A minibinder against the toxin CcdB

The target was the toxin CcdB from Nevskiaceae: MQFTVYRNLRRSQQDVPYLLDVQSDLLDIGTRMVVPLVAAARFPDHLRRLNPSFTVEDQCVIASTADLAAVISSDLSEPVTSLSAAQHDIRAALEFLLTGIDL

The starting design was an 88-residue minibinder: SRAELARRVRARLEARAREAARTKGYDIVITPLDPDPPNGFVLDIYRDGEFSASMFVLMGELQGPNVTDDDVDDLFDRKLDMFEALFV

Structure prediction before any mutation:
Amino acid sequence: MQFTVYRNLRRSQQDVPYLLDVQSDLLDIGTRMVVPLVAAARFPDHLRRLNPSFTVEDQCVIASTADLAAVISSDLSEPVTSLSAAQHDIRAALEFLLTGIDL
Amino acid sequence: SRAELARRVRARLEARAREAARTKGYDIVITPLDPDPPNGFVLDIYRDGEFSASMFVLMGELQGPNVTDDDVDDLFDRKLDMFEALFV
Repeated sequence: MQFTVYRNLRRSQQDVPYLLDVQSDLLDIGTRMVVPLVAAARFPDHLRRLNPSFTVEDQCVIASTADLAAVISSDLSEPVTSLSAAQHDIRAALEFLLTGIDL
Repeated sequence: SRAELARRVRARLEARAREAARTKGYDIVITPLDPDPPNGFVLDIYRDGEFSASMFVLMGELQGPNVTDDDVDDLFDRKLDMFEALFV
């Protein structure tokens, strides 16, 4: 489901505790687009518009929007919460990623 | 020109993809996001013949008047590092 936060179950979870689903629920194509949510201590000197911050399970995380990835849908197995209330910040970050620094 | 830069970036990404195949066993297929000139590239990463994930290199991540092969290499390495963190 769009804007669902999933737990990263790999050993890297100390650095990248979550994955944020940003794909429309209208697209059922076997993969989902995700943005890694990185522990704030591991993400110094970030652009706030590109890399919004959130609190998940009392931990401050930063959306590493440029690391957008497409993953197999079945790899997203442990939902934690929803960031749908913050969807404007998430959508703005994606728009900035795709359009905001044109040469 | 922007089109010339995109062609240089693609050529360098292709060279790095061939190196990753030799040294790490990742088969990386690179396709443009837009056809003329592309705004970026999709890196479809396969391990042992199976699709693993897609990562993205966007031209907007390469800023400045003199983008070099070292800049492209650094960006590729960061994308591969994140891929490994999430999927390996």

The design sat on CcdB through its third strand and second helix. On the strand, binder S54 formed a backbone-to-backbone hydrogen bond with target A70. Around it, binder F51 rested on target I72, binder F56 on target M33, L68 and A69, and binder L58 on target L97. On the helix, binder M82 and L86 covered a patch around target V16 and P36, and binder F87 lay against target V71. Binder K79, A85 and L86 added hydrogen bonds to target A66, S12 and R10, respectively.

All structures and binding effects described here were computed, and none was measured. Every swap was made in the binder, and each variant was built on and compared with the baseline, the best design up to that point.

1. M82K and V88Q together were predicted to be very harmful. Binder M82, on the helix, had lain against target V16, P36 and D67, while V88, at the chain's end, only grazed target R10. The variant could not be placed reliably on CcdB. A charge on a largely nonpolar patch was the likelier cause, although the swaps were not separated.

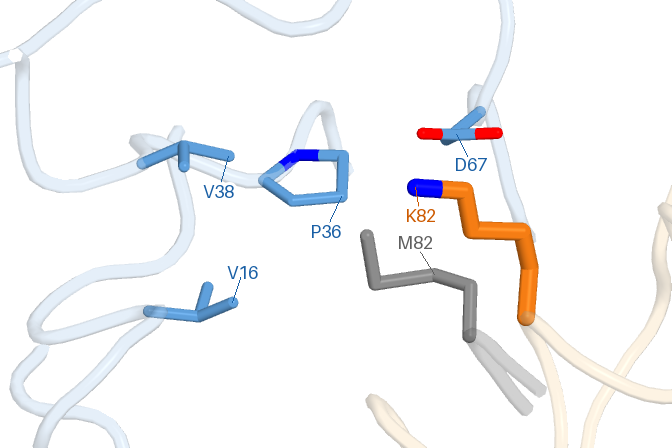
M82K beside target V16, P36, V38 and D67, with the old side chain in gray, the new one in orange and the target's residues in blue. In every panel, a dashed line is a polar contact in that particular model; a bond that most other predictions lack is treated as absent in the text.

2. L58V, on the third strand, was predicted to be harmful. Valine still met target L97, and binder F56 gained a contact with target A70, so no lost partner explained the result. The shorter side chain may have covered the target leucine less fully.

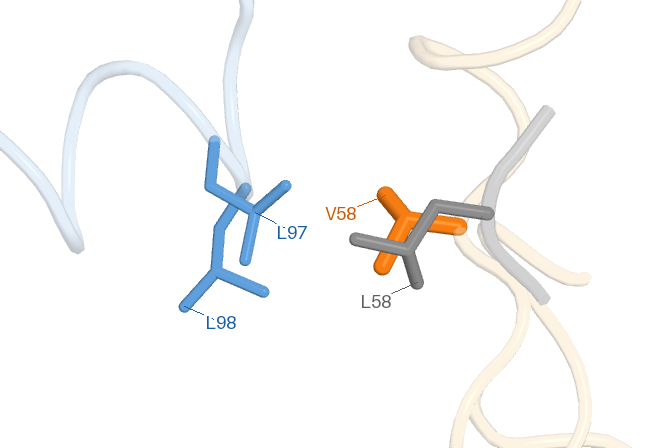
L58V with target L97 and L98.

3. The helix swaps A85M and L86I were predicted to be harmless, though they brought no gain. Methionine kept the backbone hydrogen bond to target S12 and added packing on target S12 and V16. Isoleucine held on to target L19 and P36 but gave up V16 and the backbone bond to R10. The gains and losses may have canceled.

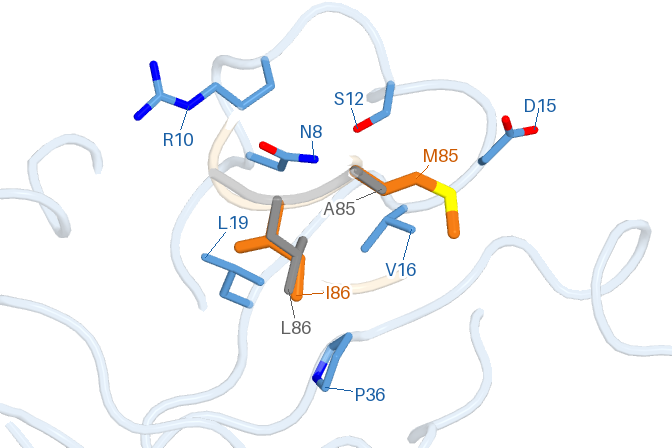
L86I and A85M with target N8, R10, S12, D15, V16, L19 and P36.

4. For Q63I, in a binder loop, the predicted effect was neutral. Glutamine had only brushed target L103, and isoleucine found no lasting partner. New contacts from binder M55 and F56 to target A69 and A70, respectively, made no evident difference.

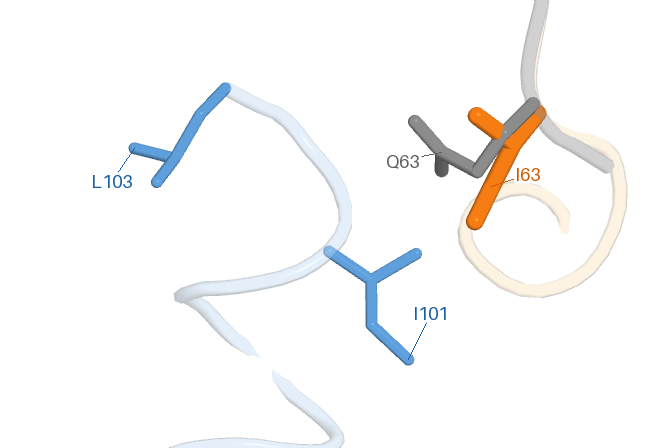
Q63I with target I101 and L103.

5. Q63E was predicted to be harmless. Glutamate also lost the faint touch on target L103, while binder M55 again met target A69. Tolerance of both a nonpolar and an acidic side chain suggested that this position lay outside the working interface.

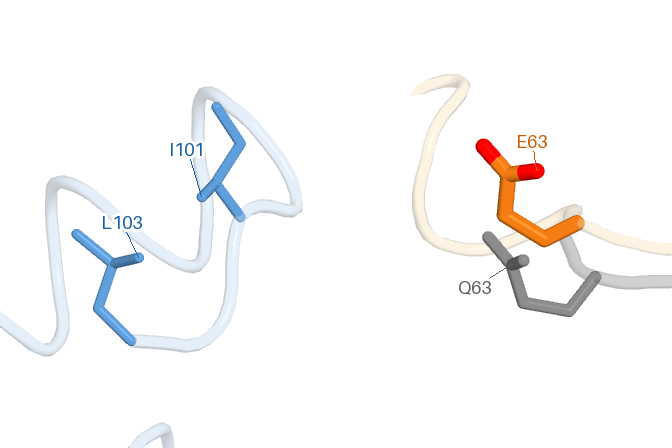
Q63E with target I101 and L103.

6. L58Q was predicted to be severely harmful. Glutamine still lay against target L97, so the difference was probably chemical. An amide pressed against a leucine gives up hydrogen bonds to water and receives none from that side chain in return.

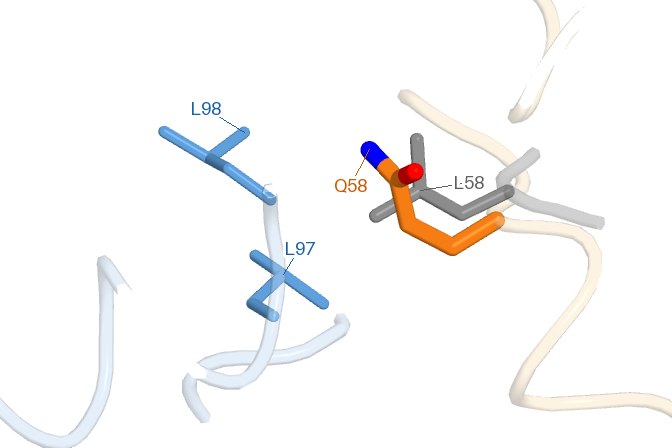
L58Q with target L97 and L98.

7. L58F with F87L was predicted to be helpful, and this variant became the baseline. The ring at binder position 58 reached target L98 as well as L97, whereas binder L87 left target V71 and only skimmed R10. Binder A85 moved its backbone bond from target S12 to N8, and binder L86 lost target R10 and V16. Binder M55 and V88 picked up target A69 and D75, respectively. Broader cover of the two target leucines would fit the earlier results at position 58, but neither swap was tested alone.

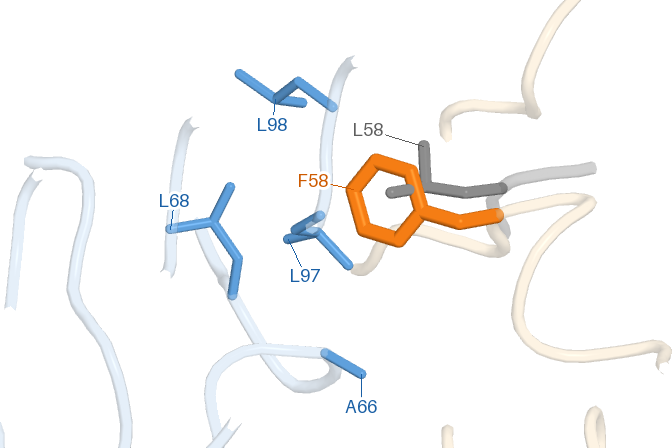
L58F with target A66, L68, L97 and L98.

8. The strand swap F51K was predicted to be highly harmful. Phenylalanine had packed against target I72, which lysine scarcely reached. Binder F56 and V88 also lost target A69 and D75, respectively, and a few contacts gained elsewhere did not compensate. A flexible, charged chain was apparently a poor substitute for a ring on this nonpolar spot.

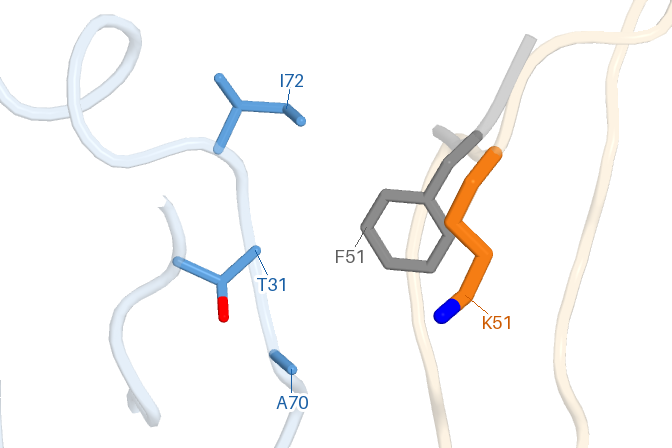
F51K with target T31, A70 and I72.

9. Combining F56Q with E84R was predicted to be harmful. Binder F56 had sat against target M33, L68 and A69, and glutamine kept only glancing contact there. On the helix, binder R84 gained a backbone hydrogen bond to target R10, while on the strand binder M55 shifted from target A69 to D67. The lost aromatic packing was the most plausible cause, though it was not isolated.

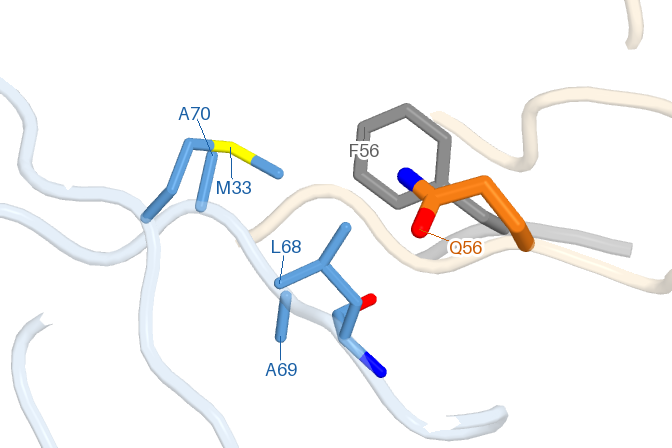
F56Q with target M33, L68, A69 and A70.

10. Shortening a helix side chain with L86A was predicted to be harmful. Leucine had rested on target L19, whereas alanine touched target V16. Binder L87 took up target L19 and V71, but binder M55 and F56 both lost target A69. A methyl group probably left too much space for a neighbor to fill without disturbing the fit.

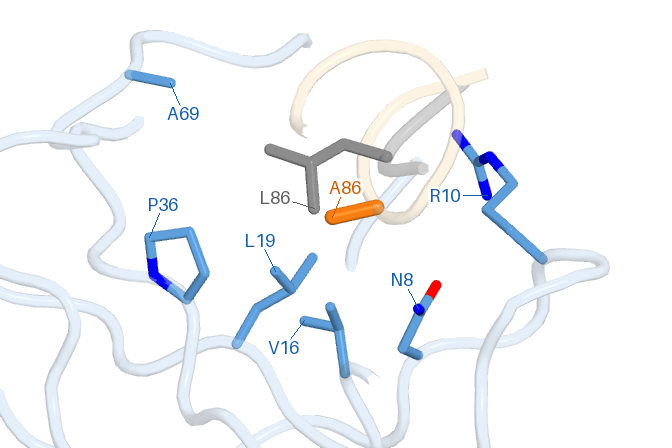
L86A with target N8, R10, V16, L19, P36 and A69.

11. F56W and A85L, taken together, were predicted to be harmless. Tryptophan kept the contacts with target M33, L68 and A69 and added A70. Leucine packed on target S12 and V16 in place of Q13, and its backbone bond went to S12 instead of N8. Binder L86 regained target R10 and V16. The site seemed to have room for a larger ring, but the added contacts brought no net benefit, and the baseline stood.

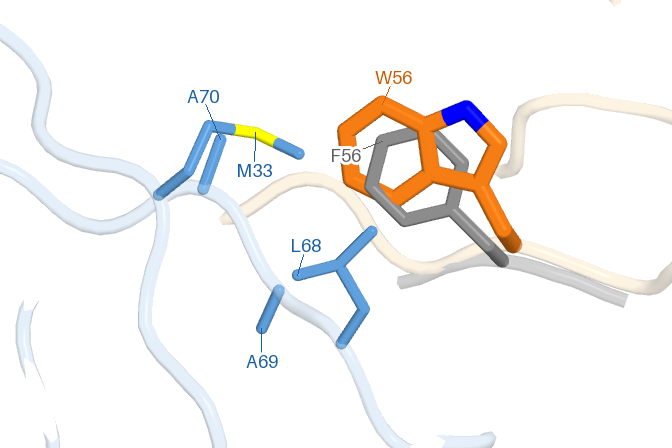
F56W with target M33, L68, A69 and A70.

12. On its own, A85R was predicted to be helpful, and it was carried into the baseline. Alanine had touched target Q13 and bonded through its backbone to target N8. Arginine moved that bond to target S12, laid its chain along S12 and V16, and formed a salt bridge with target D15, while binder V88 lost target D75. Methionine and leucine had made similar contacts with S12 and V16 in paired variants without a gain, so the charge pair probably made the difference.

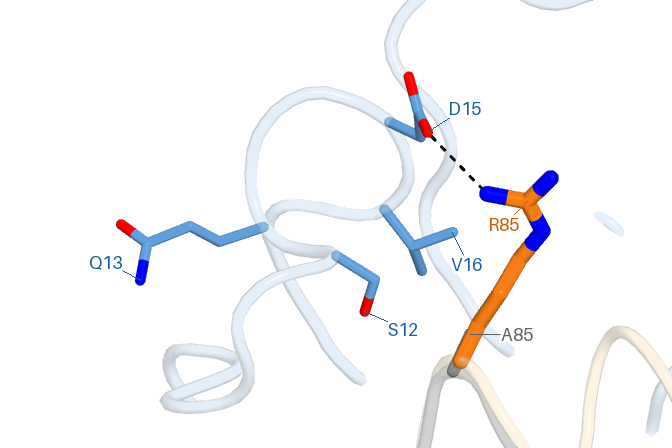
A85R with target S12, Q13, D15 and V16.

13. A53G, on the third strand, was predicted to be very harmful. Alanine had only lightly touched target A70 and V71. Glycine lost V71, and binder M55 lost target A69. Such small changes hardly explained so large a penalty. Glycine is flexible and a poor strand former, so it may have loosened the backbone beside binder S54, which paired with the target.

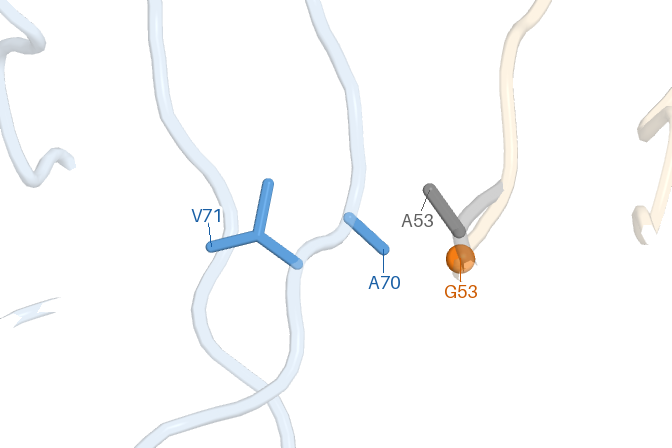
A53G with target A70 and V71.

14. The pair G60K and M82F was predicted to be strongly harmful. In a binder loop, lysine replaced a faint touch on target I101 with packing on target F96, L97 and G100. On the helix, phenylalanine kept target P36 and D67 but lost V16. Either a charge beside nonpolar residues or a rigid ring in place of pliable methionine could have been responsible.

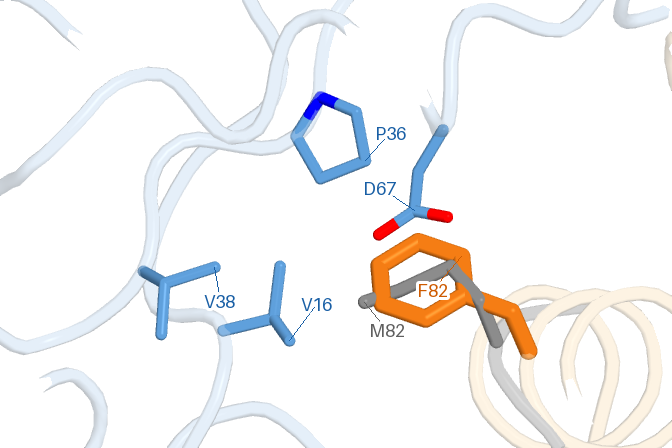
M82F with target V16, P36, V38 and D67.

15. On the current baseline, Q63I was predicted to be harmless. Neither glutamine nor isoleucine kept a stable contact with CcdB, consistent with a loop position that contributed little.

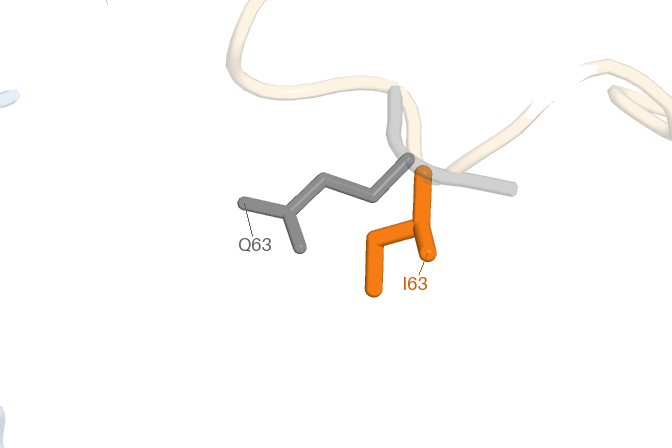
Q63I, with no target residue near enough to be drawn.

16. F51I was predicted to be severely harmful. Isoleucine only grazed target I72, and a new contact between binder L86 and target V16 did not make up for it. Since both lysine and isoleucine had fallen short, nonpolar character alone seemed insufficient. The position probably needed the reach and broad face of the ring.

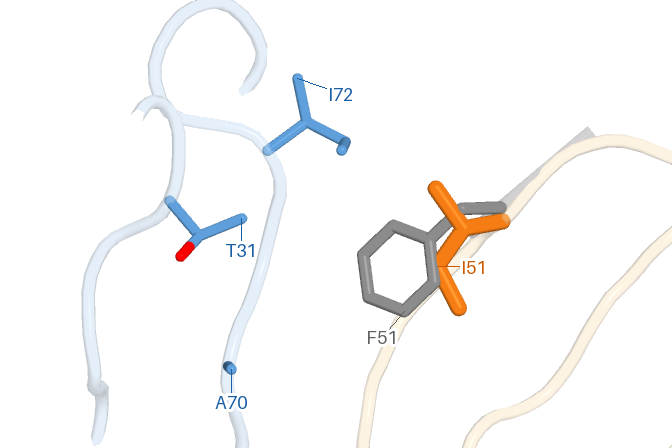
F51I with target T31, A70 and I72.

17. Together, F56K and R85L were predicted to be very harmful. Lysine merely brushed target M33, A66 and L68, where phenylalanine had packed on M33, L68 and A69. Leucine kept target V16 but lost S12 and the salt bridge to D15, and its backbone bonded to target N8. Binder L86 also left target L19, and binder E61 came close to the like charge of target D67. With both strand and helix disturbed, the penalty could not be assigned to one swap.

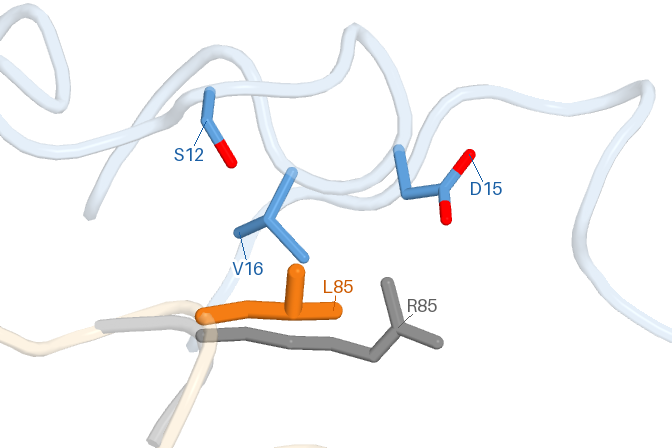
R85L with target S12, D15 and V16.

18. The loop swaps G60N and Q63I were predicted to be harmless. Asparagine formed a hydrogen bond to the backbone of target L97 and packed on target G100, while isoleucine just reached target D102 and L103. The baseline was kept. A hydrogen bond at the rim of an interface often only replaces one to water, which may explain the lack of gain.

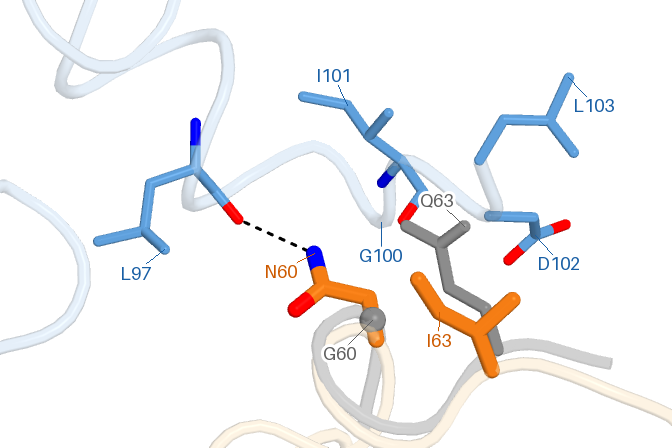
G60N and Q63I with target L97, G100, I101, D102 and L103.

19. A53I with F56Q was predicted to be harmful. Isoleucine packed on target V71, which alanine had only skimmed, but glutamine again made only marginal contact around target M33 and L68. Binder M55, F58 and L86 lost target A69, L98 and L19, respectively, and binder R47 approached the like charge of target R10. The resemblance to variant 9 pointed to the loss of F56, leaving the effect of A53I itself unknown.

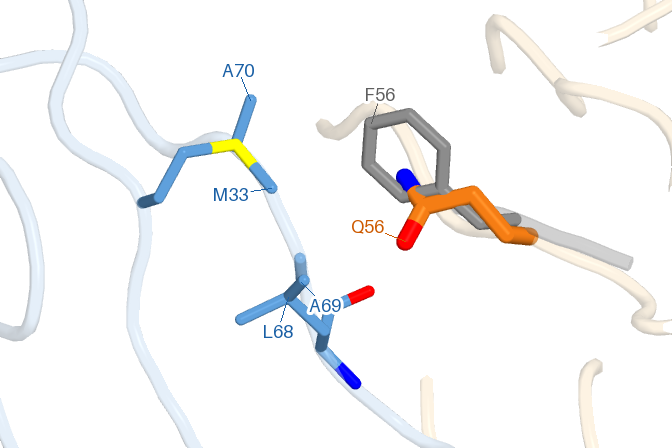
F56Q with target M33, L68, A69 and A70.

The best design overall was variant 12, which carried L58F, A85R and F87L: SRAELARRVRARLEARAREAARTKGYDIVITPLDPDPPNGFVLDIYRDGEFSASMFVFMGELQGPNVTDDDVDDLFDRKLDMFERLLV

It was predicted to bind far better than the starting design, and its interface was modelled with confidence. The strand pairing with target A70 remained. The final model also showed a salt bridge from binder R78 to target D67 and a backbone hydrogen bond from binder L87 to target R10.

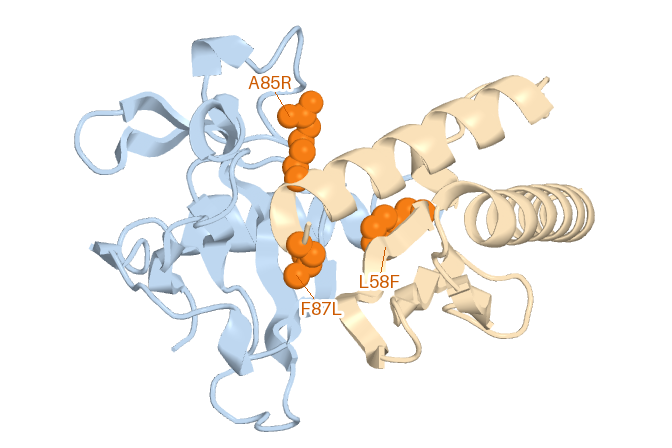
The final complex, with the target in pale blue, the binder in pale orange and the side chains that differ from the start as orange spheres.

For this target, the predictions favored a binder strand paired with target A70 and lined with aromatic side chains. Binder F51 covered target I72, F56 covered target M33, L68 and A69, and F58 covered target L97 and L98. The evidence was most direct at position 51. Phenylalanine at 58 arrived together with F87L, and position 56, where tryptophan was tolerated, was only changed in pairs.

On the binder helix, the predictions favored arginine at 85 to reach target D15, and a side chain of leucine's size at 86 against target L19 and P36. They also supported keeping methionine at 82 over target V16 and P36, although its replacements were never tested alone. Binder position 63 accepted varied chemistry, and new loop contacts nearby brought no gain.

The predictions weighed against polar or charged side chains at binder positions 51, 56 and 58, smaller side chains at 51, 58 and 86, and glycine at 53. They favored keeping the nonpolar patches fully covered and placing charge where the target offered an opposite one.